A phenylalanine on one of the target's helices sits at the heart of the site considered here, surrounded by leucines, isoleucines and valines. The target is a SEC-C motif domain protein from Clostridium, possibly a single domain of it, and the binder is a helical miniprotein of 63 residues. All structures and outcomes are computed, and none has been checked by experiment.

Target sequence: MNRVSRNDLCPCMSGKKYKNCCLGKDFLEELEKQNLKYYDEEYILSKVKRESQYFNIFYENERQKIKRELLWLKKTIDSGANMSYGTLPFIEGNPYCIAVKNVPILLEESFEAAHELQRIICLEEGFKTVKFKEGVEGNYSSLLCRVINDMIYDPIIDNRLIKYGFNLNDHYKKDDEIQIKTIGIQPIESLSPDHVVFITTLYVKKTLELRNIYPNINDEEVEFNKWINKNYNGLVPFSKTILKFVEEVGYDTPEKIETIFDNMINALKLEEVLAIGII

Starting binder sequence: MSEFVAIEFLLILLLSAFVKNKKKREEMLEKMEKIIERAEENGEDEEIIESMRLLYRIYKRNV

Computed backbone of the complex, before any changes:
Amino acid sequence: MNRVSRNDLCPCMSGKKYKNCCLGKDFLEELEKQNLKYYDEEYILSKVKRESQYFNIFYENERQKIKRELLWLKKTIDSGANMSYGTLPFIEGNPYCIAVKNVPILLEESFEAAHELQRIICLEEGFKTVKFKEGVEGNYSSLLCRVINDMIYDPIIDNRLIKYGFNLNDHYKKDDEIQIKTIGIQPIESLSPDHVVFITTLYVKKTLELRNIYPNINDEEVEFNKWINKNYNGLVPFSKTILKFVEEVGYDTPEKIETIFDNMINALKLEEVLAIGII
Amino acid sequence: MSEFVAIEFLLILLLSAFVKNKKKREEMLEKMEKIIERAEENGEDEEIIESMRLLYRIYKRNV
């Protein structure tokens, strides 16, 4: 790797000289060891802050709630979601991170950016997640915890964003189109087990998400769920049972969410594999 | 009651779908069988049991 001179423009794209920006920041060396590319937050958000009234209002009211350091990274893999959140435990202070596909973030990604920031705000508030216990994650796909967490947290996060004027319906319609295309139509017996899990948990998640717009909507009235009913009807009774459990406990407080997760882990004696905690 | 059975099955299914080791996948298949048997013995809703049987067949084919 070529060294950056003190008087060069900082590689993070802040527009400042290296010596006045990132020189001496320990996290850069740790990120380079992991082949991770860091970007200045103002640069990464420059387009959405300038061009999205809704994102700018959200950012001005919410960004200061994130007290722990937040590092913006380029995604190393160009597949999957446009953005993902996490933490960097190998860096002092265990900073949050958001990895993005596009640098700077595109205008059409403004809702996704607000969503990831709001997810981190939930973490700052002490909301707990399902995670692997130390030493076992190599035996399982990282998607296991993600599917469980997202089924509950995505609807909660989106509910918090309503007041900023984001068009949730447009976002959900675009998501539905992508997910329908990804799942496709095939005989139900030909599905892979991971597709079965995704369809089942999506039925629940989509119901909770649409209730952000239509609080009294029945699960069967949700357009994505109508598609599942038409093409994968055999999965619906199982999906409805899981939805009923979530509805009976509720998910509007951290304590209720912890109860949902704890009951799921406890019922299956998964205490050796999964834990509930702060990241 | 049926909610706990369905959640137990979901978690086993989730673990099973993402397990890389074939021997572990066979163990998970056996756990799924036991959950379905328990649901049948407890007289759980037949639609739920049939859904679980469908999921079991899909997973068994992929073991």

The central phenylalanine is the target's F238, which both helix 1 and helix 3 of the starting binder touch. Helix 1 also reaches the target's L144, I148, F245, M264 and L268, while helix 3 runs past P237, V196 and P193. Below, residues numbered up to 63 belong to the binder and higher numbers to the target. Each trial modifies the template, the best design so far.

Trial 1 makes the mutation I7->F in helix 1, where the isoleucine rests against the target's F245 and M264. Predicted binding is essentially unchanged, and the template stays. The ring keeps both partners and adds I242, while L10 gains T200 and L13 loses V197. There seems to be room for a larger hydrophobic group in this pose, but no net benefit from it.

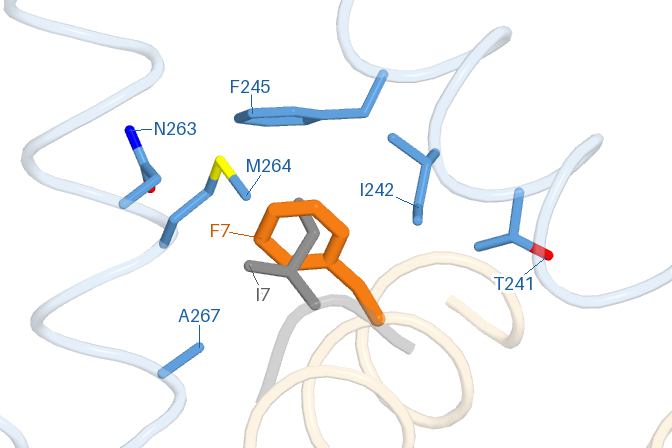
I7->F near the target's I242, F245 and M264, with the old side chain in gray, the new one in orange and target residues in blue. In every panel, a dashed line is a polar contact in that particular model; the description keeps to bonds found in a majority of the models.

Trial 2 combines E8->L in helix 1 with I48->V in helix 3. The glutamate lies against the target's L268, and the isoleucine against T241. The calculation favors the pair, and the variant becomes the template. L8 now touches A267 and V48 touches P237. S51 also gains P237 and a hydrogen bond to the backbone of F238, and L13 trades V197 for F238. Removing a charge from a nonpolar surface may help, as may letting helix 3 settle around a smaller side chain, but the two effects cannot be separated.

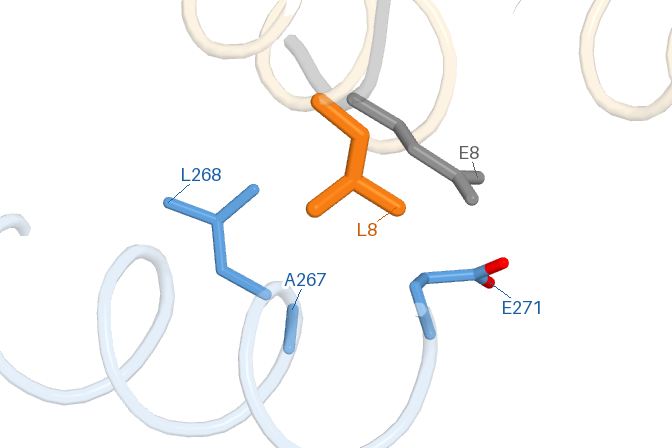
E8->L beside the target's A267, L268 and E271.

Trial 3 introduces F9->H, I12->V, M28->I and I58->N. In the template, F9 contacts the target's F238, I12 contacts L268 and I58 contacts V196, while M28, in helix 2, has no consistent partner. The set is predicted to be very harmful and is discarded. The calculation finds no reliable placement for the binder. Making nonpolar contacts polar or smaller on both interface helices is a plausible cause, although no single mutation can be blamed.

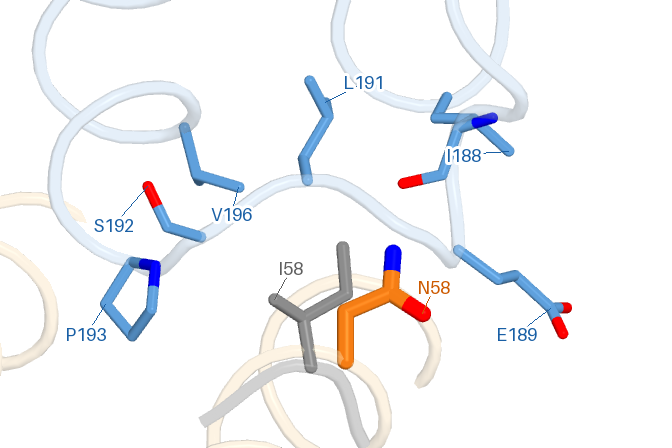
I58->N, with the variant superimposed on the earlier design's pose, near the target's E189, L191, P193 and V196.

Trial 4 tests L11->F, replacing a helix 1 leucine that sits on the target's M264 and L268. The mutation is predicted to be harmless but no improvement, so the template is retained. The phenylalanine finds no stable partner, and the contacts of E3 with F245, L13 with F238 and F18 with L144 disappear. The contacts do not explain why these losses cost so little.

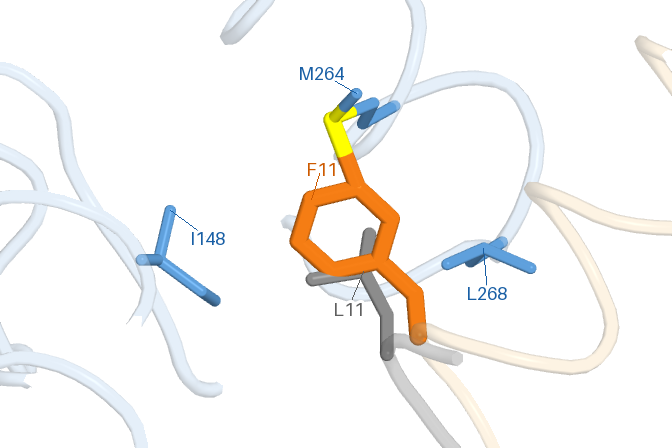
L11->F near the target's I148, M264 and L268.

Trial 5 makes L10->N in helix 1, where the leucine nestles among the target's T201, F238 and I242. The variant is far inferior by the score and is dropped. It has no dependable binding pose. Asparagine is close to leucine in size, so polarity is the likely problem: its amide would give up water for largely nonpolar surroundings.

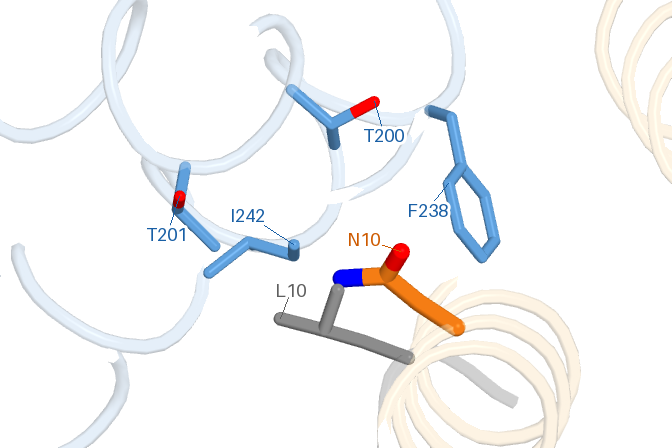
L10->N among the target's T200, T201, F238 and I242.

Trial 6 turns to helix 3 with M52->D, at a methionine that leans on the target's F238. The modelled interaction gets weaker, and the template stands. The aspartate makes no lasting contact, and the binder adopts a different pose. A short, charged side chain is presumably a poor substitute for a flexible nonpolar one against an aromatic ring.

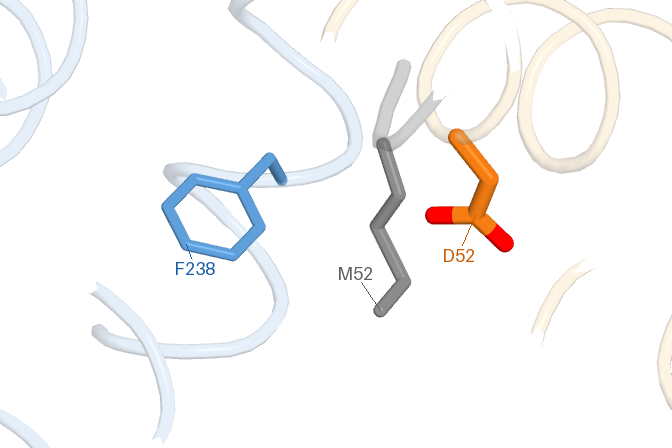
M52->D next to the target's F238.

Trial 7 brings together F9->K, L11->F and S16->L in helix 1 and L55->I in helix 3. Beforehand, F9 touches the target's F238, L11 touches M264 and L268, S16 has no regular partner, and L55 lies on V196, L235 and F238. Predicted binding is stronger, and all four mutations enter the template.

The pose shifts, and helix 1 meets the target differently. F11 now sits among T201, F238, I242 and M264, close to where L10 lay before. K9 lies along A267 and L268, L16 reaches Y140 and L270, and I55 keeps the leucine's partners. M1 gains F245 and V249 and F4 gains T241, while E3 loses F245 and its salt bridge to K244. Since L11->F alone is neutral in trial 4, its companions probably matter. One reading is that lysine at position 9 and leucine at 16 suit an orientation that points F11 into the hydrophobic center.

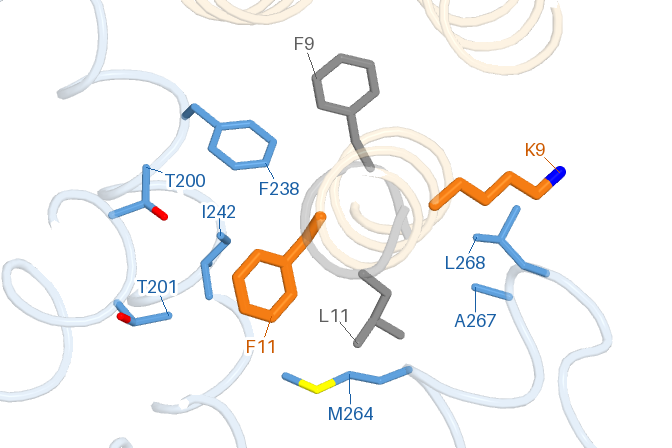
L11->F and F9->K with the target's T201, F238, I242, M264, A267 and L268.

Trial 8 comprises F4->Y, L10->E and L13->F in helix 1 and S51->T in helix 3. F4 touches the target's T241, K244, F245 and E248, L10 touches F238, and L13 touches L268. S51 sits against P237 and F238 and hydrogen-bonds to the backbone of G234 and F238. The calculation strongly disfavors this combination, and none of it is kept. No credible pose emerges. A charge at position 10 is a natural suspect after trial 5, but threonine's extra methyl group could also crowd the close approach of position 51, and the other two mutations cannot be cleared.

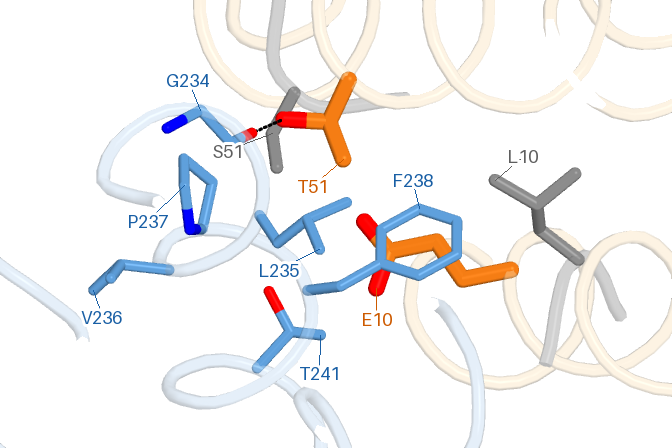
S51->T and L10->E near the target's G234, P237, F238 and T241.

Trial 9 pairs L10->G with A17->S. The leucine contacts the target's F238, and the alanine, in the loop after helix 1, only grazes P193. The modelled interaction becomes much weaker, leaving the template in place. Neither new residue holds a contact, and the pose moves: M1 loses F245 and V249 and F4 loses K244, although V48 gains T241 and Y59 gains V196. Glycine removes a nonpolar side chain and tends to destabilize helices, which makes it the likelier cause, but it is not tested alone.

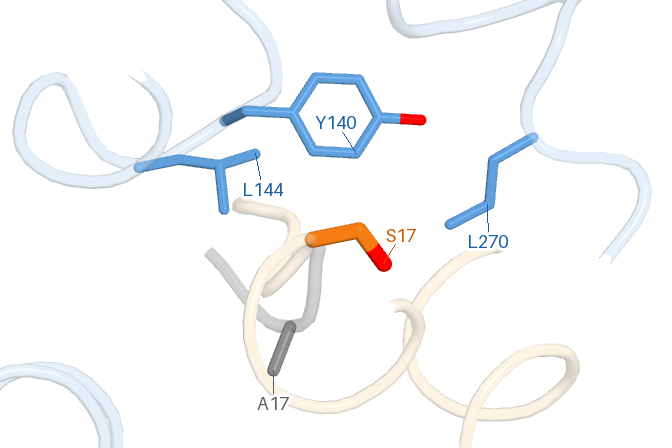
A17->S, with the old binder superimposed on the new pose, near the target's Y140, L144 and L270.

Trial 10 makes V63->I at the binder's C-terminus, where the valine has no persistent contact with the target. By the score the two designs are about equal, and the valine stays. The isoleucine likewise stays clear of the target, so its added carbon probably has nothing to act on.

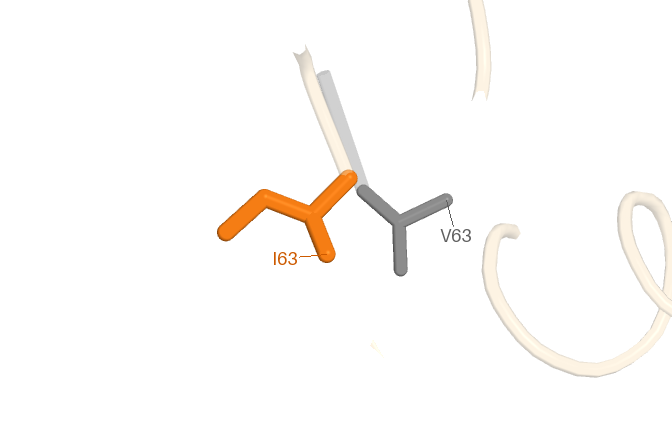
V63->I, with no target residue close enough to be drawn.

Trial 11 tests I12->M in helix 1, where the isoleucine now lies against the target's M264, L268 and L270. This mutation is predicted to be helpful and is carried forward. Methionine keeps those partners and also reaches I148. Its longer, unbranched chain probably extends further into this hydrophobic patch.

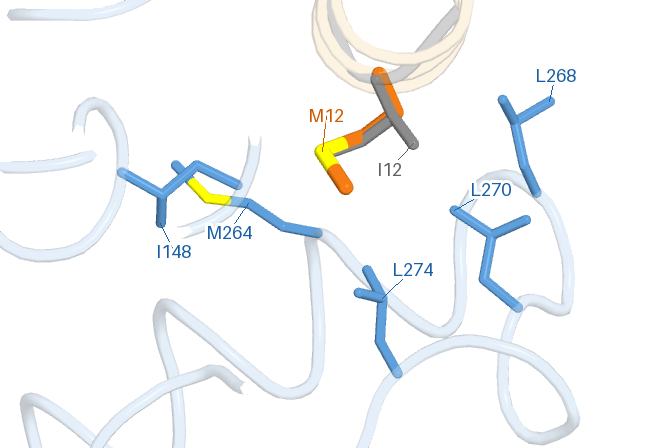
I12->M among the target's I148, M264, L268, L270 and L274.

Trial 12 makes L15->V near the end of helix 1, at a leucine that contacts the target's L144, I148 and V197. The modelled interaction is about as strong as before, and the template keeps its leucine. Valine retains L144 and I148 but no longer reaches V197. Elsewhere, F11 exchanges M264 for I148, A17 gains P193 and V48 loses P237. These small adjustments may offset the shorter side chain.

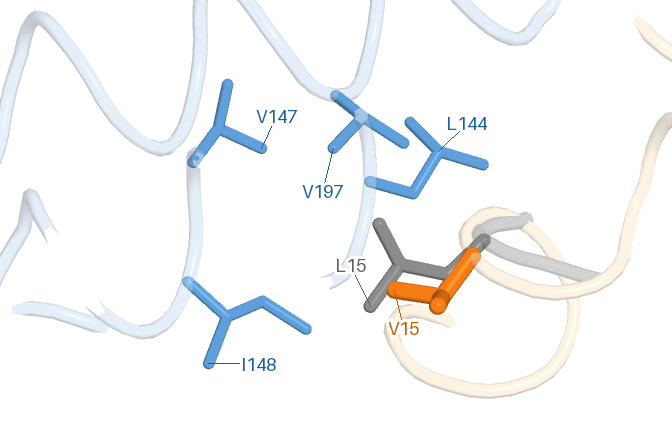
L15->V beside the target's L144, V147, I148 and V197.

Trial 13 makes F11->I, replacing the ring that sits among the target's T200, T201, F238, I242 and M264. Predicted binding is much weaker, and the phenylalanine is retained. The pose shifts, placing I11 on M264, L268 and L270, the partners of the original leucine. E3 and I7 return to F245 and F4 moves to A267, while M1 loses its hold on F245 and V249. This partial return to the starting arrangement suggests that the large ring anchors the newer pose and that isoleucine cannot fill the same space.

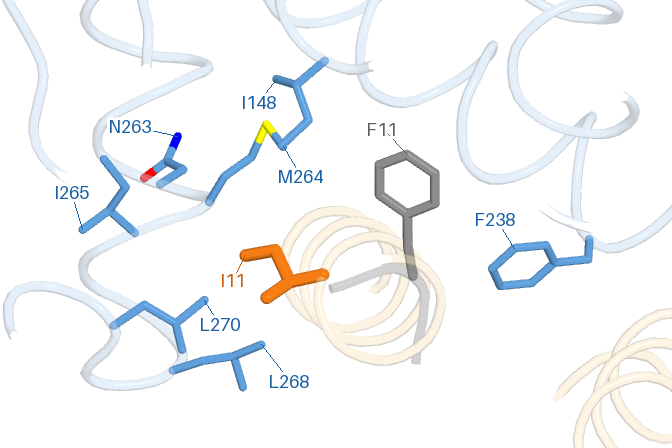
F11->I near the target's I148, F238, M264, L268 and L270.

Trial 14 tests I7->V, at an isoleucine that now faces the target's F238, T241 and I242. The variant is superior by the score and becomes the template. Valine has the same partners, so the contacts do not account for the gain. It may fit more easily in the shifted pose, where position 7 has different neighbors from those that accommodate phenylalanine in trial 1.

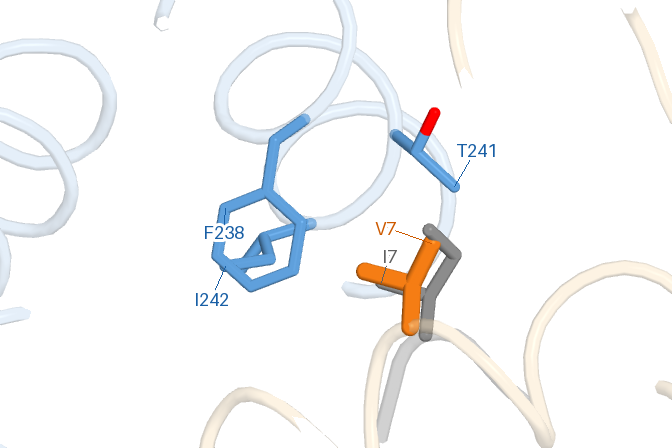
I7->V against the target's F238, T241 and I242.

The best design overall is that of trial 14, which carries I7->V, E8->L, F9->K, L11->F, I12->M, S16->L, I48->V and L55->I. It is far superior to the starting binder by the score, and its interface is predicted with confidence.

Final binder sequence: MSEFVAVLKLFMLLLLAFVKNKKKREEMLEKMEKIIERAEENGEDEEVIESMRLIYRIYKRNV

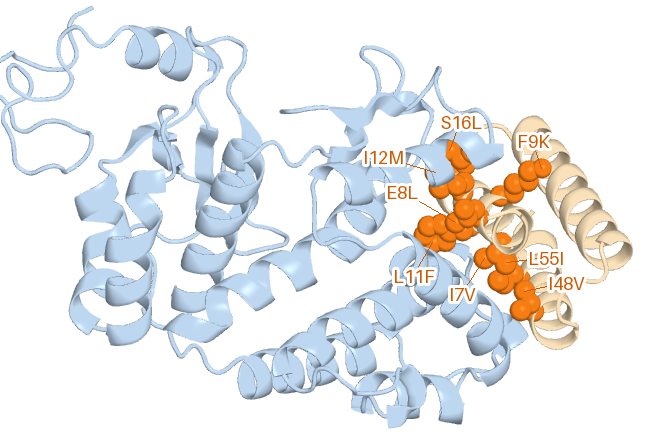
The whole final complex, with the target in pale blue, the binder in pale orange and side chains that differ from the start as orange spheres.

For this target, the predictions favor a binder that encloses F238 in nonpolar side chains from two helices. In the final pose, that means a large aromatic at binder position 11, a small branched residue at 7, leucine at 10, and hydrophobic residues at 14, 52 and 55. Serine at 51 adds hydrogen bonds to the target's backbone. The adjoining patch formed by the target's Y140, L144, I148, M264, L268 and L270 suits a long, flexible methionine at 12, with aliphatic residues at 15 and 16. Valine serves about as well as leucine at 15, lysine is accommodated at 9, and extra bulk at 63 brings nothing.

The calculations argue against polar or charged replacements at positions 10 and 52, probably against glycine at 10, and against exchanging the ring at 11 for isoleucine once it occupies the center. These preferences depend on the pose, since the same phenylalanine offers no predicted advantage before helix 1 shifts.